The target was profilin from Coemansia.

Target sequence: MSGWDQYVQQIASMGGVEKVAIVGEYHDASTNAVQKSVWAKNSGFKDDAASTKCLLDLLDFQNNIPTFQASGIYPEPNVKFMFVRPDENYIVGKKNQDTLYVVSFKQGVFVVIHNSEGVAGNILNTVNKLADHIRTSYGA

Starting minibinder sequence: SRMTPEEVAEARRLLRRKIREAVRSGMPVAAIPPNVFFSPFAEPGNNELYWERLDQIAKIFAEVAREVEAEEAAR

Backbone model:
């Protein structure tokens, strides 16, 4: 089990959390290009190409705030969350009883969806603390 | 409580090995998950101890990563 899987498992064990992913990027020296991929996720997110693309597109969420305000946030194909608010390192979305967080660390993001049983303050705080841990590990 | 000097030395040794292996295989440091040893040094279920130990591990990771990157660049 990778270290990225351990973060996913920790968040997914919190009550009400249904879907967790970590999406990241790195410079691939062999191709001299930035490579984006899903580093870990639980079974809540599907593996198909369309679902993967939705997750990869969230890596750039900080540059897409106006689009999210106008058109919503799509962490999955045809699944729209209403943009609620930005913050320095994260955004919040809402869809019916579900809440979405996209939380940045240096080279990636956590993508978390929880239902109404989830305690929003606890879940977001935990994800932010993990993101802070990762940023500190990379010297930020 | 803070990690003992013995725990810090062990964390540095294990992180050094993992980071060096990843760098030599072409993986950037920013893609290495820093939580390599949660279980021995930071067990889930004690929020104060857990977060304090994660903070210590993050600082150790950052120091070791800089050391390994410098060594590999000089090789």

All structures and effects on binding reported here came from computation, and none was measured experimentally.

The first mutant changed Phe61 to Gly in helix 2 of the starting binder, which served as the template until a better design replaced it. Phe61 had rested against target Ser137 and Tyr138. The replacement seemed to diminish predicted affinity greatly. No reliable binding arrangement emerged, probably because glycine removed the packing surface and made the helix more flexible.

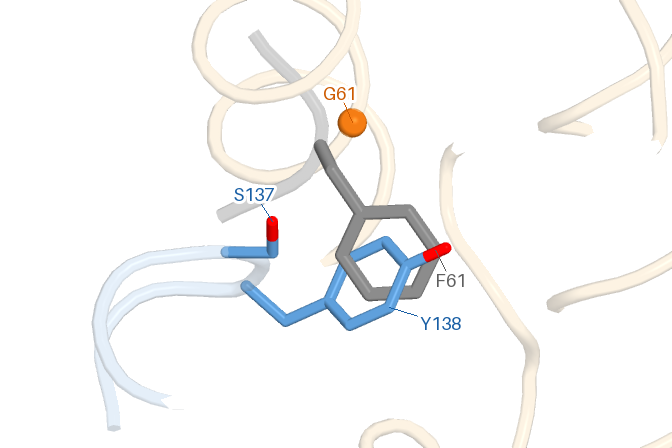
Phe61 to Gly, with the old side chain in gray, the new residue in orange, and target Ser137 and Tyr138 in blue. Each close-up shows one of several predicted models, with close polar atoms joined by dashes; only those that persist from model to model count as bonds in the text.

Ala58 to Arg replaced a helix 2 residue lying against target Thr136 and Ser137. For this mutant, predicted binding was much lower. The binder could not be placed with confidence, suggesting that a long, charged side chain did not fit where a methyl group had sat.

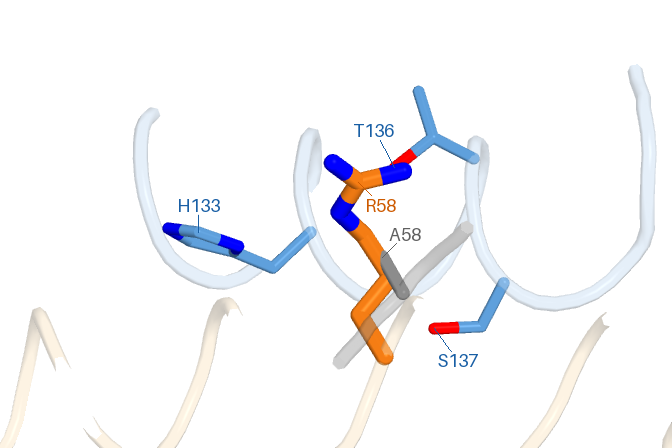
Ala58 to Arg, beside target His133, Thr136 and Ser137.

Pro34 to Glu altered the binder's loop where it met target Tyr7, Ile134 and Ser137. The main finding was a severe weakening of the modelled interaction. No dependable complex was obtained. Glutamate likely brought a charge into a largely nonpolar site while giving up proline's rigidity.

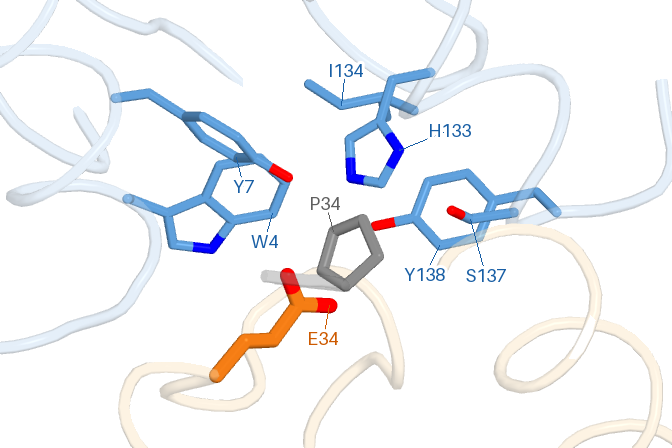
Pro34 to Glu, overlaid on the template's pose near target Trp4, Tyr7, Ile134 and Ser137.

Phe61 to Met exchanged the ring contacting target Ser137 and Tyr138 for a flexible hydrophobic chain. With it in place, the binder was predicted to bind worse. Met61 kept both contacts, while binder Ala30 gained packing against target Tyr138 and binder Pro34 against target His133. These contacts did not explain the decline, although a flat ring may have suited the surface better.

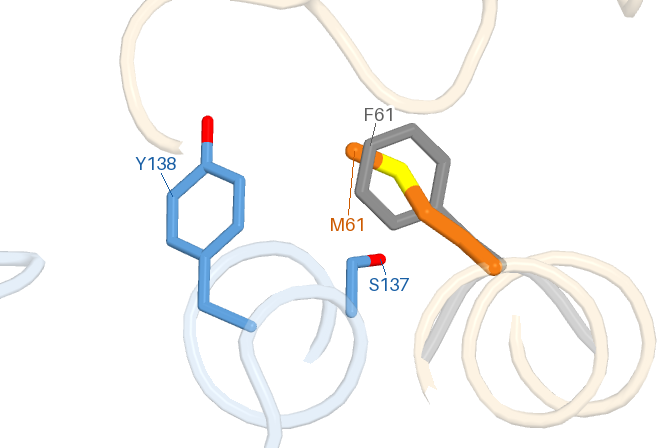
Phe61 to Met, beside target Ser137 and Tyr138.

Pro33 to Leu was paired with Ala62 to Gly. The loop proline had lain against target Gly3 and Trp4, while Ala62 in helix 2 only grazed target Thr136, Ser137 and Gly139. As a variant of the template, this was a far weaker predicted binder. Its position was unresolved. Either replacement could have loosened the backbone, and their effects were not separated.

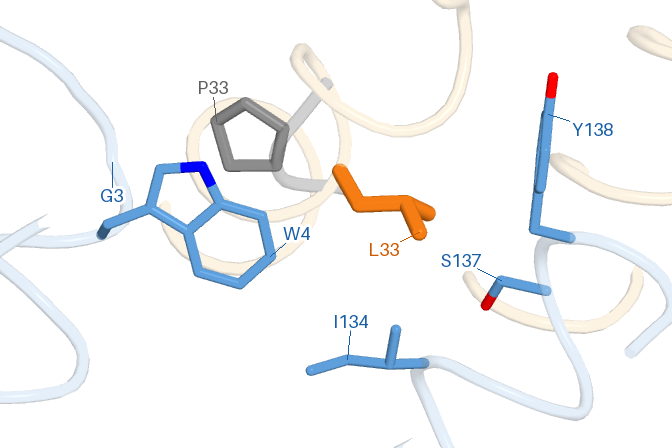
Pro33 to Leu, with target residues including Gly3 and Trp4.

The next mutant combined Pro28 to Arg with Pro33 to Leu, removing loop prolines that touched target Tyr26 and target Gly3 and Trp4, respectively. It was expected to bind much less avidly than the template. No clear binding mode was found. Leu33 was a suspect shared with the previous mutant, but was never tested alone.

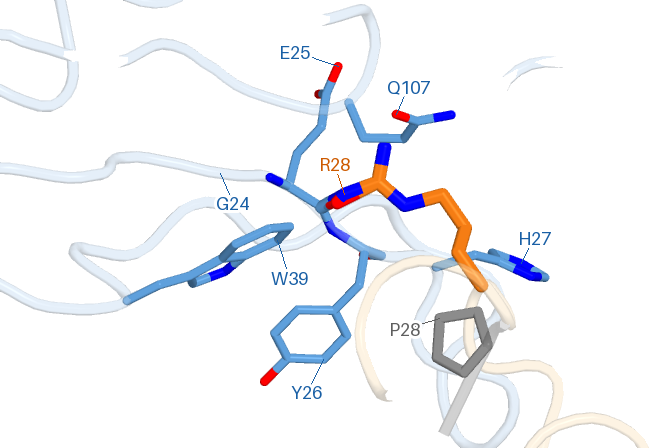
Pro28 to Arg, near target Glu25, Tyr26 and Trp39.

Pro33 to His, beside target Gly3 and Trp4, was combined with Trp51 to Tyr, where helix 2 covered target Thr126, Lys129 and Leu130. The pair appeared to reduce computed affinity sharply. New contacts could not be assigned. A more flexible loop, a smaller aromatic surface or both may have been responsible.

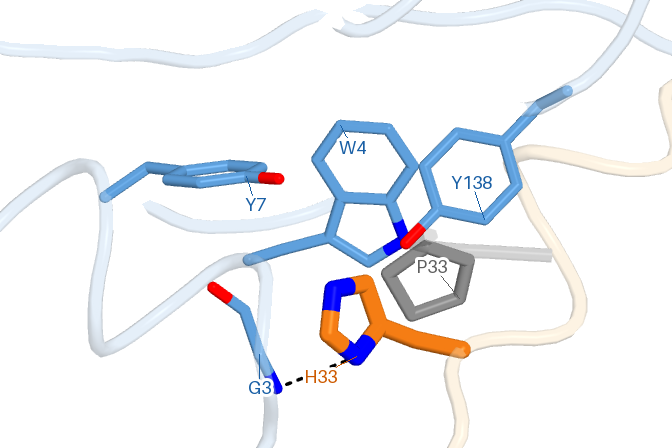
Pro33 to His, near target Gly3, Trp4, Tyr7 and Tyr138.

Pro34 to Phe enlarged the loop residue nestled against target Tyr7, Ile134 and Ser137. Predicted binding was far lower for this mutant, which had no trustworthy placement. Together with the glutamate result, this suggested that the site favored proline's compact, constrained ring over hydrophobicity alone.

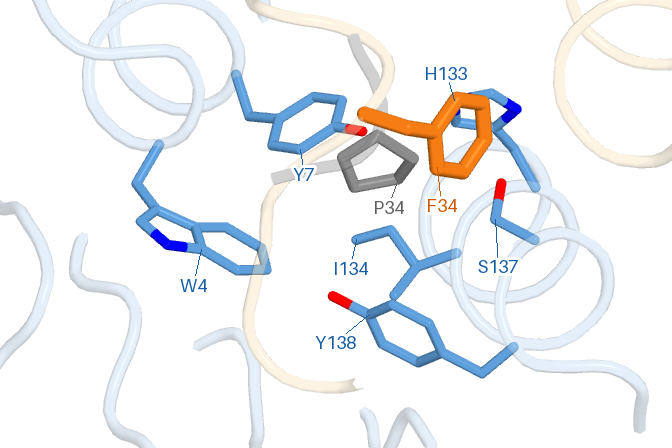
Pro34 to Phe, overlaid on the template's pose near target Trp4, Tyr7, Ile134 and Ser137.

Ala30 to Glu and Ile32 to Val changed two loop residues that made backbone hydrogen bonds to target Tyr138, with Ala30 also touching target Gln107. The pair strengthened the modelled interaction, and this mutant became the template. Both bonds persisted, and Glu30 lay against target Lys106, Gln107 and Tyr138, forming a salt bridge with the lysine. Binder Ala31 lost its backbone hydrogen bond to target Trp4. The charge pairing may have helped, but its effect was not separated from that of Val32.

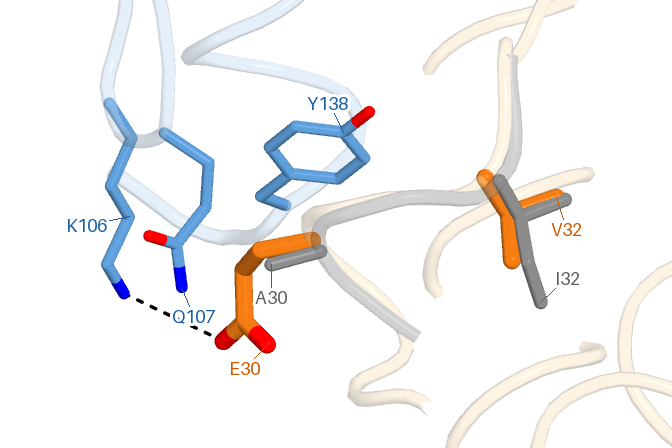
Ala30 to Glu and Ile32 to Val, beside target Lys106, Gln107 and Tyr138.

Ala31 to Lys and Pro33 to Trp were introduced together in the loop. Ala31 had contacted target Tyr26 and Trp39, and Pro33 target Gly3 and Trp4. With both in place, the binder was predicted to bind much worse. It found no convincing orientation, possibly because the larger side chains crowded a closely fitted loop.

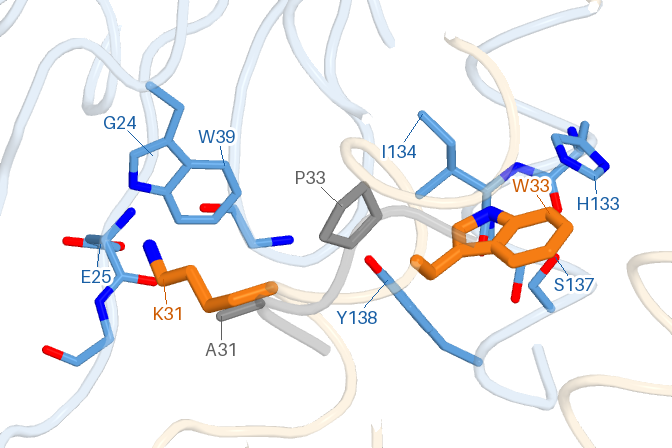
Ala31 to Lys and Pro33 to Trp, overlaid on the template's pose near target Tyr26, Trp39 and Tyr138.

A triple mutant carried Ala31 to Leu, Leu54 to Ile and Ala58 to Arg. Ala31 had touched target Tyr26 and Trp39, and Ala58 target Thr136 and Ser137. Leu54 in helix 2 had met target His133 through packing and a backbone hydrogen bond. This variant was a much weaker predicted binder than the template, with no reliable geometry. Arg58 had been damaging alone and may have sufficed here.

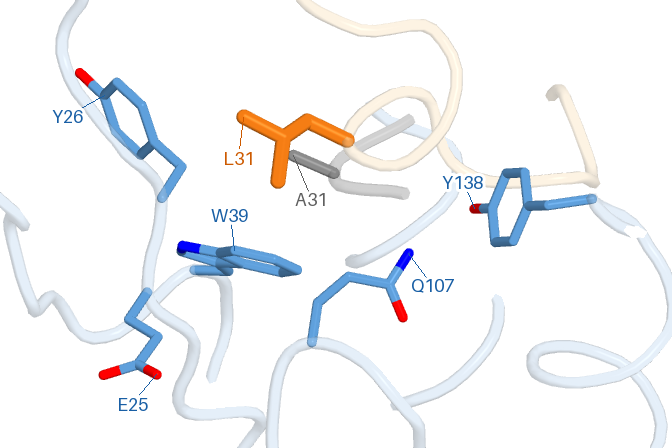
Ala31 to Leu, near target Tyr26, Trp39 and Gln107.

Phe61 to Tyr added a hydroxyl to the ring facing target Ser137 and Tyr138. The mutant was expected to bind far less avidly than the template, and its interface could not be defined. The hydroxyl may have lacked room or a partner. Of the residues tried here, nonpolar phenylalanine appeared to fit best.

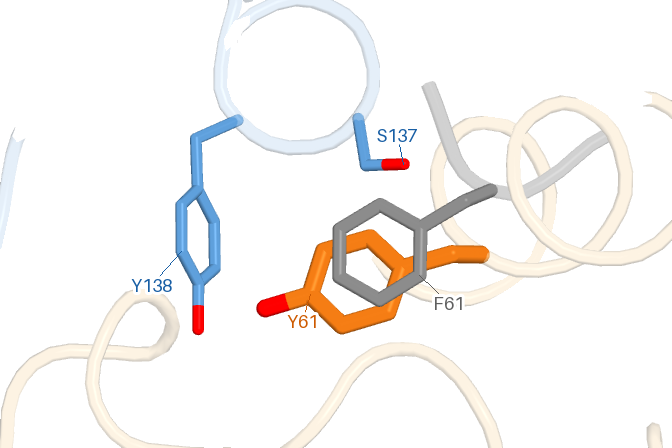
Phe61 to Tyr, beside target Ser137 and Tyr138.

Glu30 to Ala was combined with Leu54 to Val, changing the salt-bridge partner of target Lys106 and the helix residue against target His133. Together they seemed to diminish predicted affinity greatly. The complex was too uncertain to inspect. The lost charge could have contributed, as could valine's shorter reach and lower helix propensity.

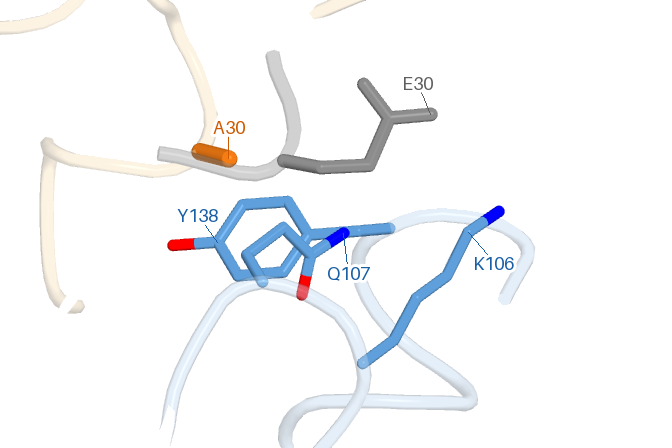
Glu30 to Ala, beside target Lys106, Gln107 and Tyr138.

Val36 to Ile lengthened a loop residue that had no consistent contact with profilin. For this mutant, predicted binding was higher, and it became the template. Ile36 also lacked a stable contact, but binder Ala31 regained its backbone hydrogen bond to target Trp4, suggesting an indirect effect on loop shape.

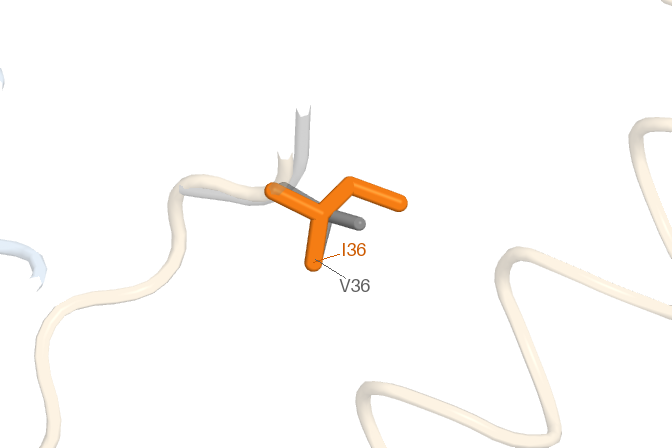
Val36 to Ile, with no target residue close enough to be drawn.

Ala11 to Leu, at a helix 1 position without lasting target contact, accompanied Phe37 to Tyr, at a loop position against target Gln6. The principal result was a much weaker modelled interaction. Tyr37 only brushed target Gln6, although binder Pro34 gained contact with target Trp4. Poorer ring packing or a disturbance of the fold by Leu11 could have been the cause.

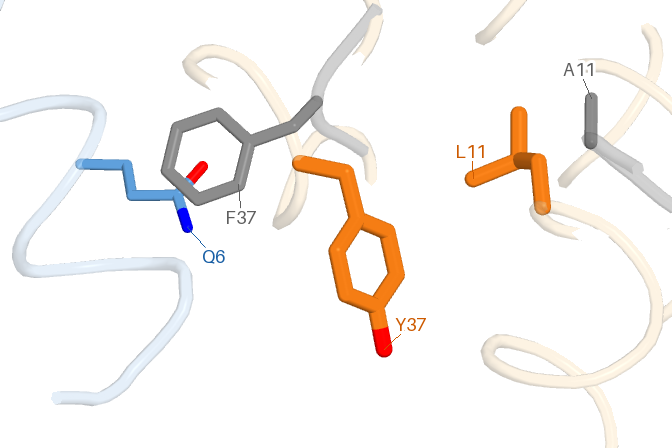
Phe37 to Tyr and Ala11 to Leu, shown with target Gln6.

Asn35 to Pro replaced a loop residue that lay against target Gly3 and Tyr7 and made hydrogen bonds with both, as well as with target Gln6. With proline in place, the binder was predicted to bind better, and the replacement was kept. Pro35 instead made a backbone hydrogen bond to target His133. Binder Pro34 exchanged its packing against target Tyr7 for a backbone hydrogen bond and gained contact with target Trp4 and Tyr138. Three consecutive prolines probably stiffened the loop in a suitable shape, consistent with profilin's well-known recognition of polyproline.

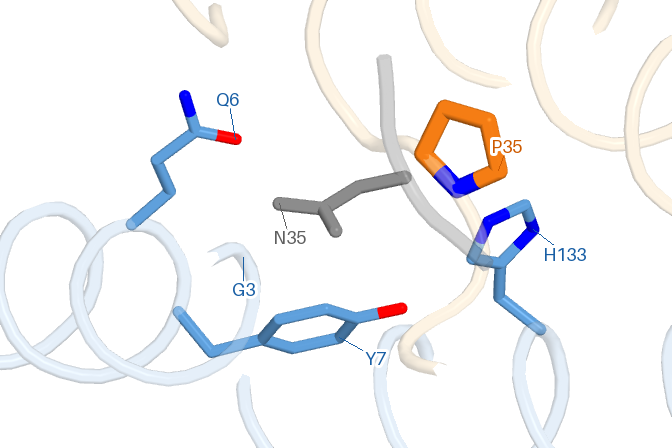
Asn35 to Pro, near target Gly3, Gln6, Tyr7 and His133.

Val23 to Ile, Val29 to Met and Glu30 to Ala were made together. Val23 in helix 1 had no stable target contact, and Val29 in the loop scarcely reached target Tyr138. Glu30 still touched target Gln107 and Tyr138 but no longer formed its salt bridge. This variant was a stronger predicted binder and became the template. Met29 lay against target Tyr138 and made a backbone hydrogen bond to it, Ala30 made one to target Gln107, and Ile23 gained no contact. Methionine's reach may have helped, though no replacement was isolated. The tolerance of Ala30 also cast suspicion on Val54 in the earlier pair.

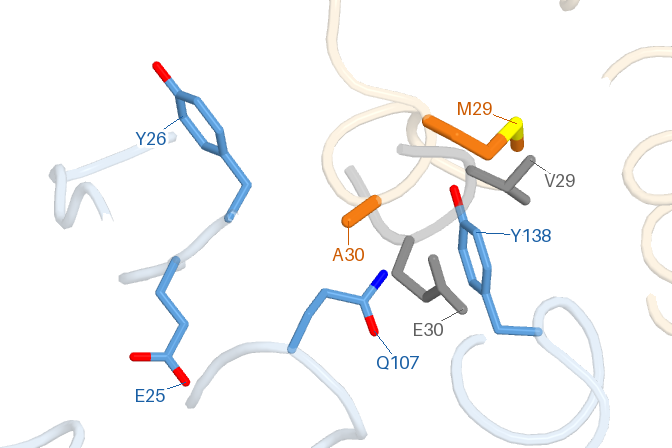
Glu30 to Ala and Val29 to Met, near target Tyr26, Gln107 and Tyr138.

Trp51 to Ser removed the helix 2 ring that covered target Lys129 and Leu130. The mutant was expected to bind much less avidly than the template. Ser51 made only marginal contact with target Lys129. Binder Met29 lost its packing against target Tyr138, and binder Tyr50 and Ala62 lost hydrogen bonds to target Gln10 and Ser137, respectively. Binder Leu49 gained contacts with target Gln10, Lys129 and Leu130, but apparently could not substitute for the broad indole surface.

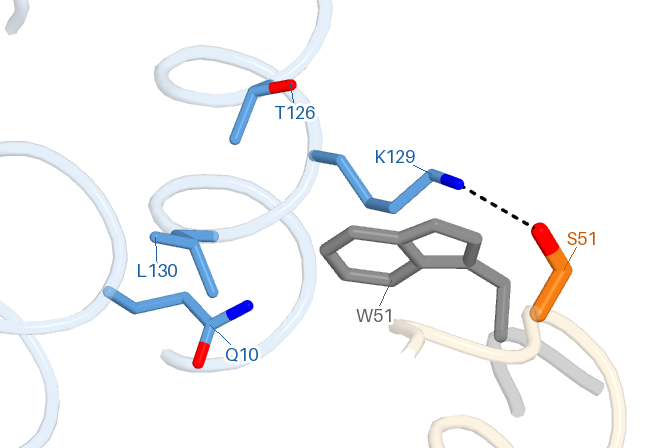
Trp51 to Ser, near target Gln10, Thr126, Lys129 and Leu130.

The best design carried Val23 to Ile, Val29 to Met, Ile32 to Val, Asn35 to Pro and Val36 to Ile, with position 30 restored to alanine. It had a confidently modelled interface and was predicted to bind far better than the starting binder.

Final sequence: SRMTPEEVAEARRLLRRKIREAIRSGMPMAAVPPPIFFSPFAEPGNNELYWERLDQIAKIFAEVAREVEAEEAAR

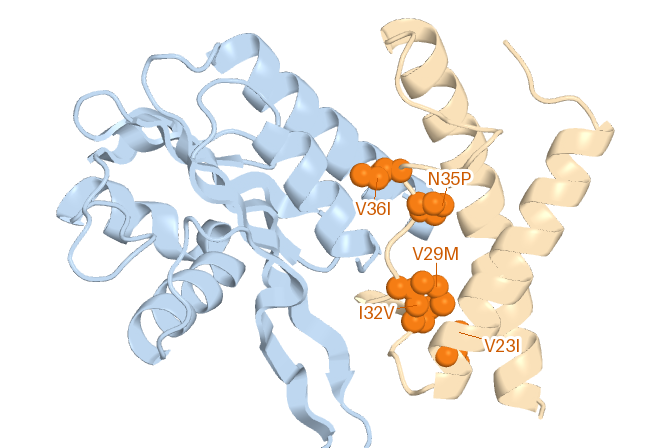
The final complex, with profilin in pale blue, the binder in pale orange and side chains that differ from the start as orange spheres.

Overall, the predictions favored a proline-rich loop against profilin's aromatic surface, supported by a closely packed helix. Binder Pro33, Pro34 and Pro35 together engaged target Trp4, Tyr7, His133 and Tyr138 through packing and backbone hydrogen bonds. Around them, the favored loop placed compact Pro28 and Ala31 against target Tyr26 and Trp39, hydrophobic Met29 against target Tyr138, and Ile36 against target Gln6, Tyr7 and Gln10. A salt bridge from position 30 was dispensable. In helix 2, the predictions favored a large aromatic Trp51 over target Lys129 and Leu130, aliphatic Leu54 against target His133, small Ala58 against target Thr136 and Ser137, and the nonpolar ring of Phe61 against target Ser137 and Tyr138. They disfavored replacing Pro34 or Phe61, truncating Trp51 and placing arginine at position 58. On the less direct evidence of combined replacements, they also argued against losing Pro33, enlarging Ala31 or putting a beta-branched residue at position 54.